# Side-chain replacements in a minibinder against a BC1872 family protein

The target was a BC1872 family protein from Paenibacillus motobuensis.

Target sequence: MNRDQIIAKWDGMTPRERDAWVAEDVFGWGAARIKNARIAWELGVCGAETVPYYTTDISAAWAVIEKAEWSAKINYARTNTCANFHRNGWAQFDVHRPTAPEAICLAAIFAKISTVEGAE

Starting binder sequence: QQEFDLPDGGVLSIEIDPDGRVTLRVTADGETYSESYRLADADEDADTPAARVTRIRRRIRRVIRRFRRRR

Folding the sequences together gives this model.
């Protein structure tokens, strides 16, 4: 999957779908775990596991930075946030999004997909 | 949003290395002020993502304040 395809997929998603994508690709949640968390939330099961709000809650997005095992750079300006993850000797692409949690999460997905494609 | 009082045209840059080094940098009008610290040097027993964000926000506000006072 190339950069344009990742962006097109992301843009077609709701925030909760984006959160689930982060849980799957960055944190390794299986599809069954994500499905069960969604169902338990919809049924109001007390104490049930939920997918964190990675793309809208900066505290949840911080966990993405720590999980990535890459250096992260976040440039915060009033109207936009630029984020990238980089490793010594590897080129990374800047991600520009309206908020820091969104930029961080999409950049982490770029980093994860690039690592997988490099191993193939 | 307007959580941080950045100067007009200012950019706050946050860099986090895998070994826990954090660099905070404010740049405006060709001037730069930065501070660096290591997450591992914190003497806090409760080290949750929310606590780390709270500490980072406090440090960001300090860096911006110091940048503004130099001017």
């Amino acid at each position: 999957m190339n950069r344009d395809q990742i962006i097109a997929k992301w843009d077609g998603m709701t925030p909760r779908e984006r959160d689930a994508w982060v849980a799957e690709d960055v944190f390794g949640w299986g599809a069954a775990r994500i499905k069960n968390a969604r169902i338990a939330w919809e049924l109001g099961v007390c104490g049930a596991e939920t997918v964190p709000y990675y793309t809208t809650d900066i505290s949840a997005a911080w966990a993405v930075i720590e999980k990535a095992e890459w250096s992260a750079k976040i440039n915060y300006a009033r109207t936009n946030t630029c984020a990238n993850f980089h490793r010594n000797g590897w080129a990374q692409f800047d991600v520009h999004r309206p908020t820091a949690p969104e930029a961080i999460c999409l950049a982490a997905i770029f980093a994860k997909i690039s690592t997988v494609e490099g191993a193939e | 949003q307007q959580e941080f009082d950045l100067p007009d045209g200012g950019v706050l840059s946050i860099e986090i290395d895998p070994d826990g080094r954090v660099t905070l940098r404010v740049t405006a009008d060709g001037e730069t002020y930065s501070e660096s610290y290591r997450l591992a040097d914190a003497d806090e027993d409760a080290d949750t993502p929310a606590a780390r964000v709270t500490r980072i926000r406090r440090r960001i506000r300090r860096v911006i304040r110091r940048f503004r006072r130099r001017r």

All structures and binding outcomes here were predicted, and none were measured.

## 1. L12V

In this binder, L12V boosted predicted binding and gave a new lead. Position 12, on the binder's first strand, kept its backbone hydrogen bond with target Y76 but lost leucine's packing against that residue. Binder L6 also traded a hydrogen bond to target R78 for contact with target A77. The smaller valine, which favors strands, may have let the two chains settle together more comfortably.

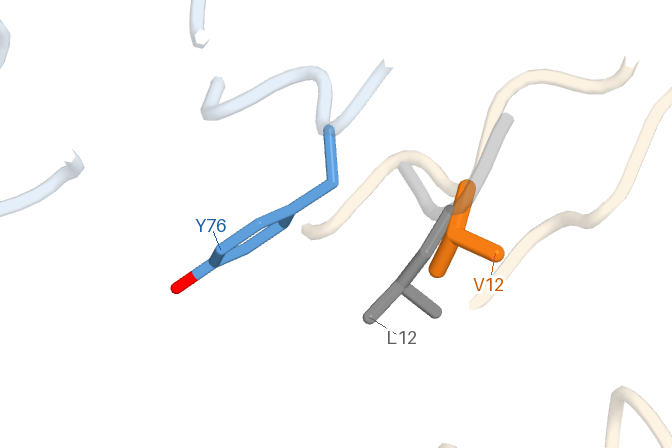
L12V beside target Y76, with the old side chain in gray, the new one in orange and the target in blue. Each close-up shows one of several predicted models, with close polar atoms joined by dashes; some don't hold up in repeat predictions, and the text doesn't count them.

## 2. V12L and R68A

Predicted binding strength for the V12L/R68A variant was lower than for the current lead. Leucine regained its packing against target Y76, while binder L6 lost target A77 and binder L39 reached target W62. Binder position 68, in the helix, made no lasting contact as arginine or alanine. That made the leucine the likelier cause, although this variant did not separate the two.

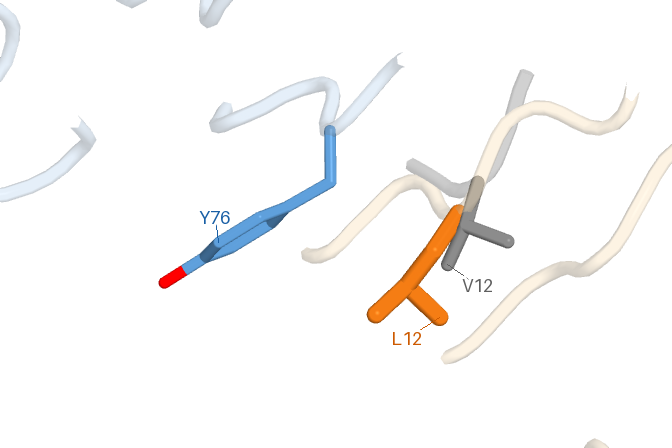
V12L next to target Y76.

## 3. L6W, S13Y and P18M

With L6W, S13Y and P18M in place, the binder was predicted to underperform the current lead. In the binder's loops, W6 lay against target Y76 and R78 instead of A77, and M18 stayed beside target E69 and W70, adding a backbone hydrogen bond to S71. On the first strand, Y13 covered target K73 and N75 but gave up serine's hydrogen bond to N75. Losing that bond may have mattered, though any of the larger side chains could have been responsible.

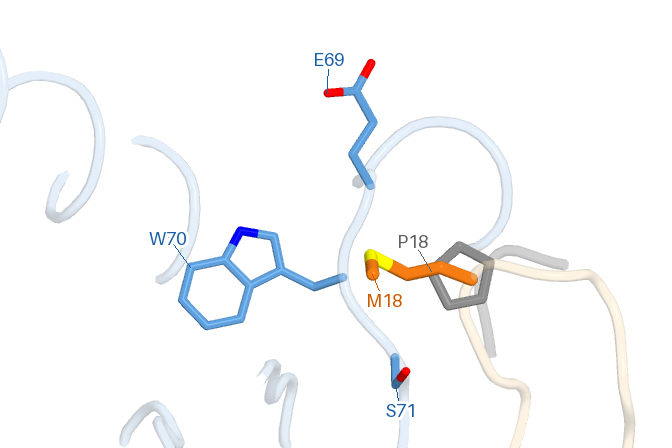
P18M with target E69, W70 and S71.

## 4. Q2M and V12L

Carrying Q2M and V12L, the modelled complex appeared less stable than that of the current lead. Near the binder's N-terminus, Q2 had rested against target Y76, A77 and R78 and hydrogen bonded to T81 and the backbone of A77 and N80. Methionine, lacking glutamine's amide, kept only the Y76 contact. Leucine again touched target Y76 while binder L6 lost target A77, so both replacements were plausible liabilities.

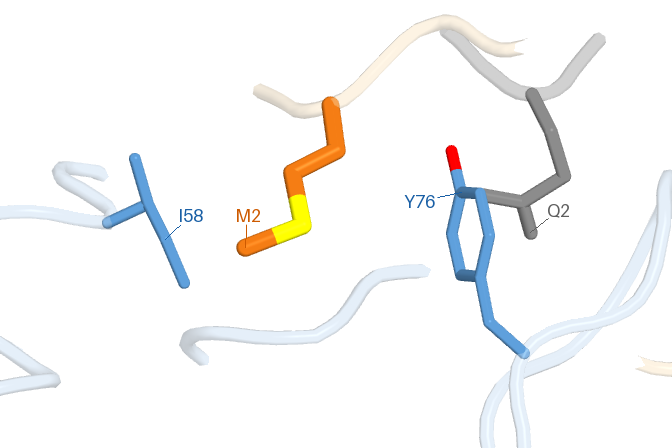
Q2M near target I58 and Y76, with the old binder superimposed on the new pose.

## 5. V53M

V53M did not appreciably alter predicted binding, and the lead kept valine. Both side chains reached from the binder's helix to target I58 and W62. This hydrophobic patch apparently accepted the longer methionine, but offered it no additional partner.

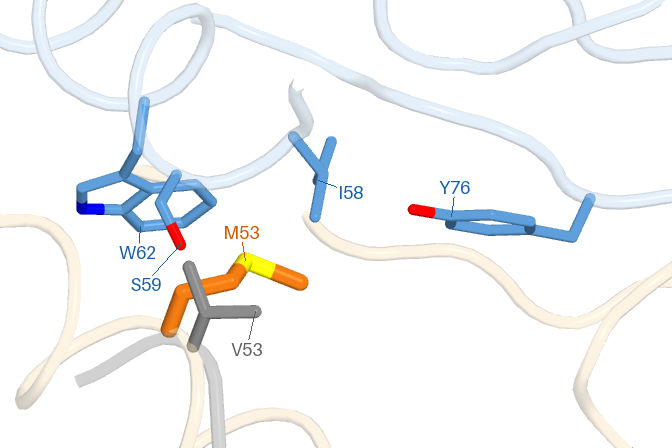
V53M among target I58, S59, W62 and Y76.

## 6. L6P, I16N and D17E

Computed binding strength for the L6P/I16N/D17E variant seemed level with the current lead, which stayed in place. Binder P6 preserved the loop's contact with target A77. On the first strand, N16 retained isoleucine's contacts with target W62 and I65 and its backbone bond with A72, while the longer E17 turned a marginal contact with target S71 into a hydrogen bond. A polar amide would ordinarily suit a hydrophobic patch poorly, so gains and losses may have cancelled.

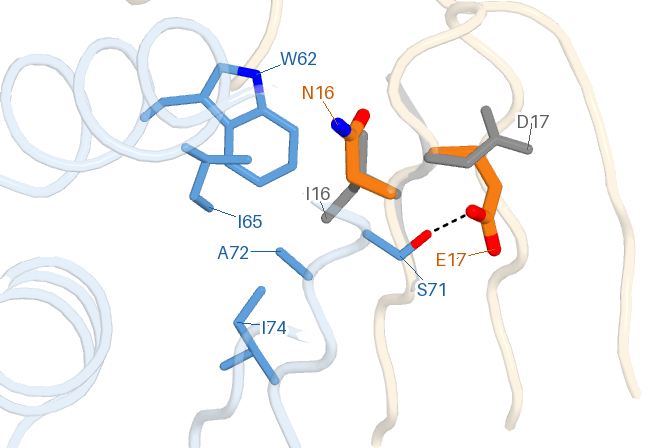
I16N and D17E with target W62, I65, S71, A72 and I74.

## 7. E15I and I16F

With E15I and I16F on its first strand, the binder fell short of the current lead in the predictions. E15 had hydrogen bonded to target H86, whereas isoleucine had no polar group to offer and leaned against target K73. F16 kept the existing contacts and added packing against target A72 and I74. The lost hydrogen bond, or crowding by the ring, may have outweighed that extra contact.

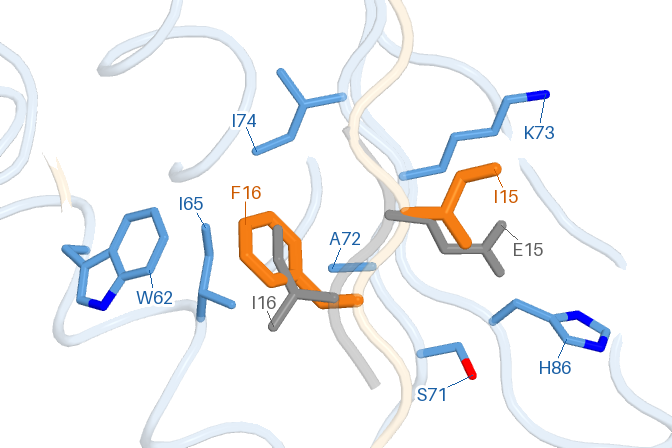
E15I and I16F with target W62, I65, A72, K73, I74 and H86.

## 8. S13L and I16A

The complex carrying S13L and I16A was predicted to be less stable than that of the current lead. Binder L13 exchanged serine's hydrogen bond to target N75 for packing against K73 and N75. Farther along the strand, A16 kept target W62 and the backbone bond with A72 but no longer reached I65. Either loss could have explained the decline.

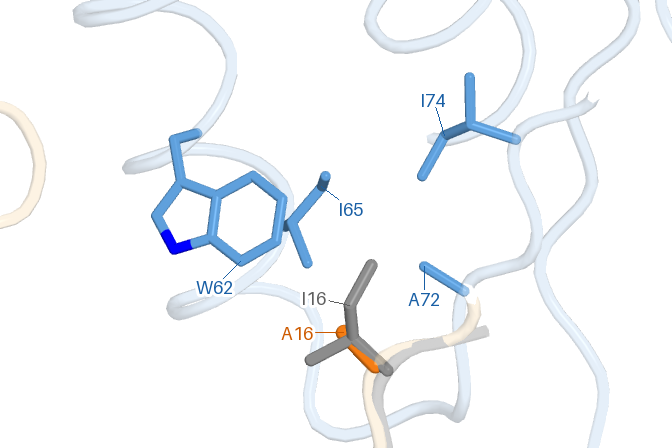
I16A facing target W62, I65, A72 and I74.

## 9. V11I, R21N and D41E

Together, V11I, R21N and D41E boosted predicted binding, and all three were carried forward. On the binder's first strand, I11 lay against target N75 just as valine had. Binder positions 21, on the second strand, and 41, in a loop, had no persistent target contact before or after. Meanwhile, binder E15 swapped its hydrogen bond to target H86 for a salt bridge with target K73. That charge pairing may have helped, but it could not be traced to one replacement.

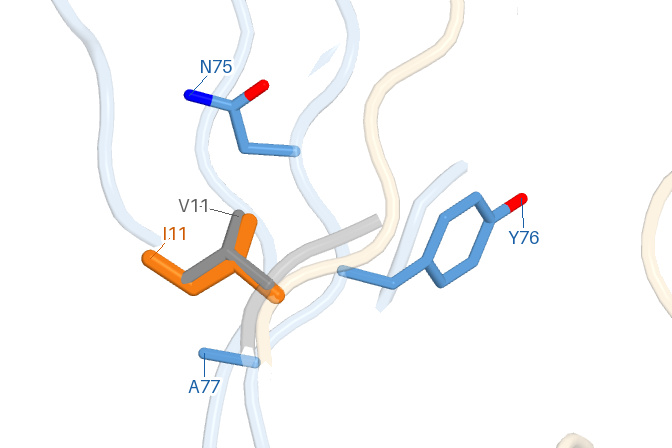
V11I alongside target N75, Y76 and A77.

## 10. P18D

Predicted binding strength for the P18D variant was lower than for the current lead. In the loop after the binder's first strand, proline had nestled against target E69, W70 and S71. Aspartate only grazed E69 and S71 and lost W70. Proline's rigid, nonpolar ring probably fitted this surface better, and a negative charge near target E69 may have added repulsion.

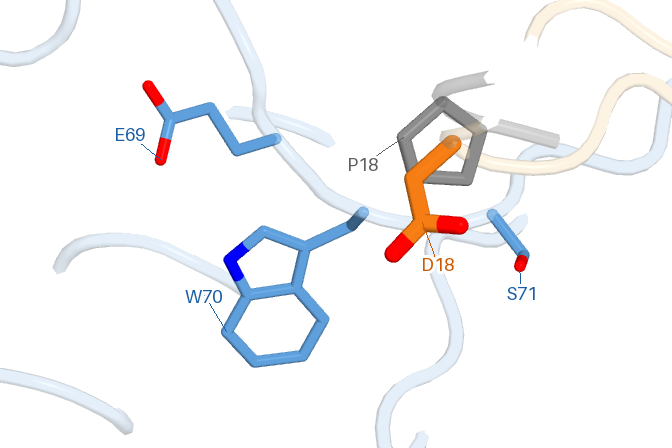
P18D beside target E69, W70 and S71.

## 11. V12L

With V12L alone, the binder was predicted to underperform the current lead. Binder L12 and L6 both gained packing against target Y76, but binder Q2 lost its hydrogen bonds to the backbone of target A77 and N80. This isolated leucine as unfavorable here, and suggested that its bulk disturbed the polar contacts of the binder's N-terminus.

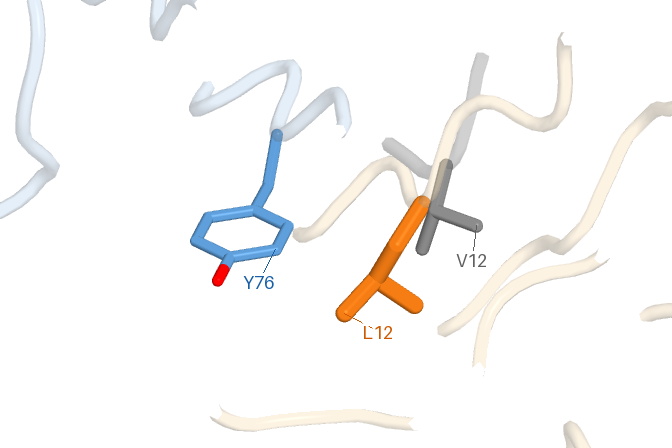
V12L against target Y76.

## 12. P49F

Carrying P49F, the modelled complex appeared less stable than that of the current lead. Proline in the binder's helix had touched target W62, and phenylalanine extended that contact to A63 and E66. Elsewhere, binder Q2, I11 and E15 lost their packing against target Y76, N75 and K73, respectively, although other contacts formed. Accommodating the large ring may have shifted the binder along the rest of the interface.

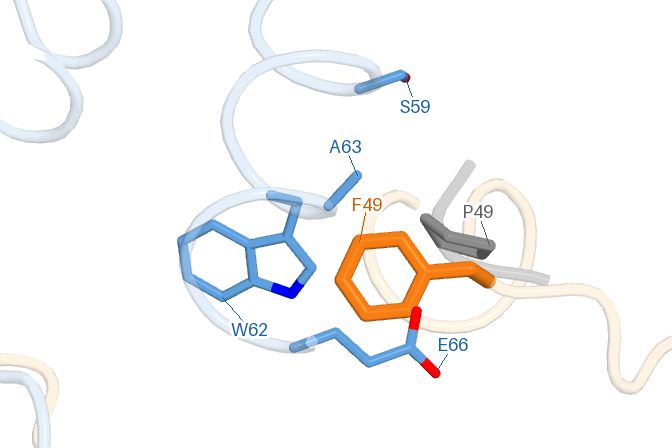
P49F with target S59, W62, A63 and E66.

## 13. E31D

In this binder, E31D left predicted binding about the same and was not kept. Position 31, on the binder's third strand, did not engage the target with either acidic side chain. Binder L39 picked up contact with target W62, without evident benefit.

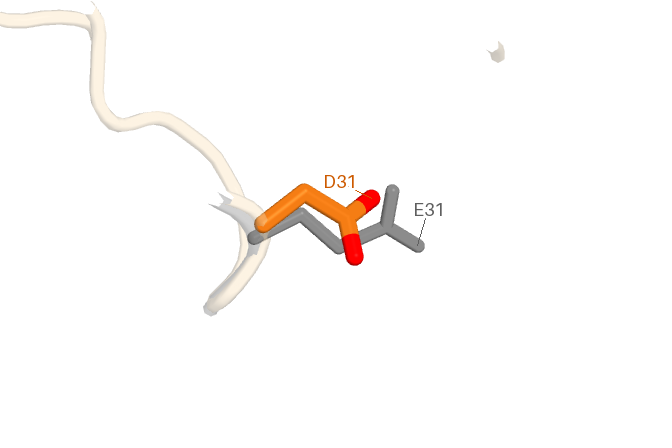
E31D, with no target residue near enough to be shown.

## 14. G10W, V12T and I16F

Computed binding strength for the G10W/V12T/I16F variant was far lower than for the current lead. Binder W10 only brushed target Y76 and A77, T12 kept the backbone bond with target Y76, and F16 added contact with target I65. Binder Q2 lost its hold on target Y76 and A77. The contacts at the replaced positions did not explain so large a drop. Removing a flexible loop glycine might have strained the binder, but G10W was never tested alone.

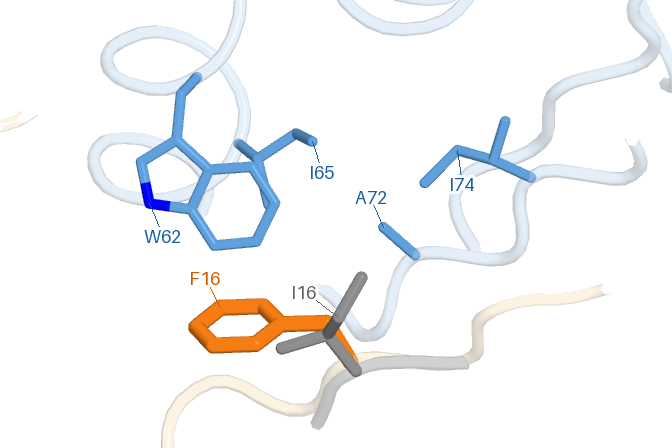
I16F among target W62, I65, A72 and I74.

## 15. Q2M and I16L

With Q2M and I16L in place, the binder was expected to underperform the current lead. M2 stayed against target A77 and R78 but made none of glutamine's hydrogen bonds. L16 kept the backbone bond with target A72 while losing W62, and binder V53 lost target I58. Polar and hydrophobic contacts both suffered, so either replacement could have contributed.

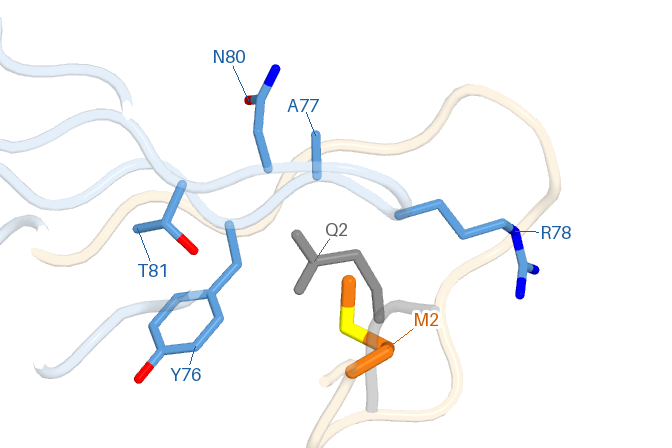
Q2M with target Y76, A77, R78, N80 and T81.

## 16. I14L and A50E

Carrying I14L and A50E, the modelled complex appeared more stable than that of the current lead, and both were kept. On the binder's first strand, position 14 retained its backbone bond with target I74, while its packing moved from target Y76 to W62 and I74. In the binder's helix, E50 settled against target S59, which alanine had scarcely reached. Leucine's different branching and glutamate's length may each have improved the fit, but their effects were not separated.

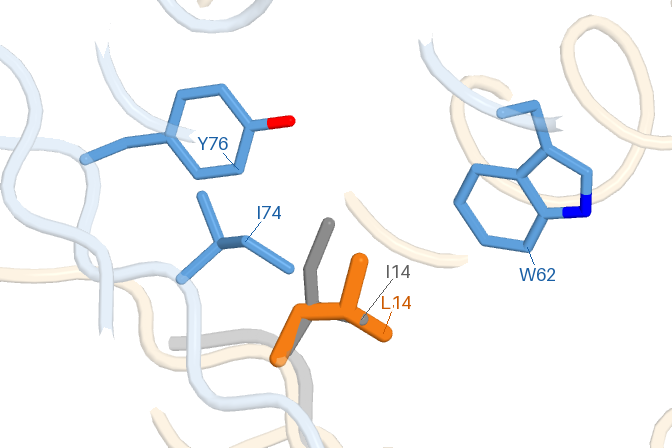
I14L with target W62, I74 and Y76.

## The resulting design

The best design was variant 16, combining V11I, L12V, I14L, R21N, D41E and A50E. It was predicted to bind far better than the starting binder, with a confidently modelled interface.

Final sequence: QQEFDLPDGGIVSLEIDPDGNVTLRVTADGETYSESYRLAEADEDADTPEARVTRIRRRIRRVIRRFRRRR

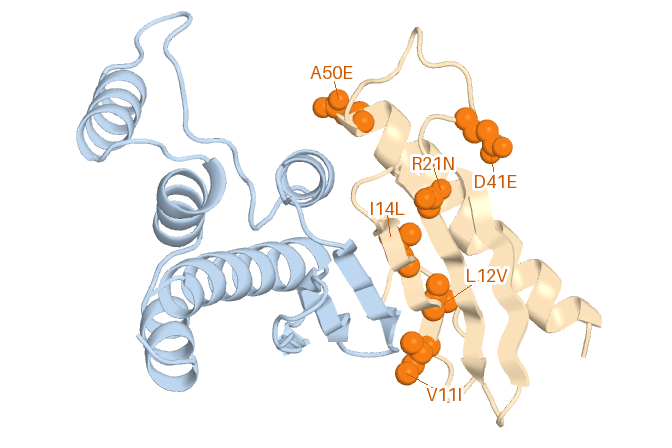
The whole final complex, with the target in pale blue, the binder in pale orange and side chains changed from the start as orange spheres.

## What this target wants from a binder

The predictions favored a binder strand paired with the target's own, with binder positions 12, 14 and 16 forming backbone hydrogen bonds to target Y76, I74 and A72. Moderately sized aliphatic side chains suited these positions. Valine over leucine at 12 was the clearest preference, while L14 and nearby I11 arrived with other replacements. No variant replacing binder I16 improved on the lead, although one containing asparagine matched it.

At either end of that strand, the favored binder had a glutamine at 2, hydrogen bonding to target A77, N80 and T81, and a proline at 18 against target E69, W70 and S71. Between them, the small polar S13 bonded to target N75. Target W62 was the hydrophobic center, surrounded by binder L14, I16, L39, R52, V53 and I56, with methionine tolerated at 53. Binder R52 also formed a salt bridge with target E66, though it was never varied.

The predictions argued most directly against leucine at binder position 12, aspartate at 18 and phenylalanine at 49. Combined variants also cautioned against removing the polar groups at 2 and 13, or adding aromatic bulk along the first strand and its neighboring loop. Extra local packing tended not to pay when hydrogen bonds or established contacts were lost in exchange.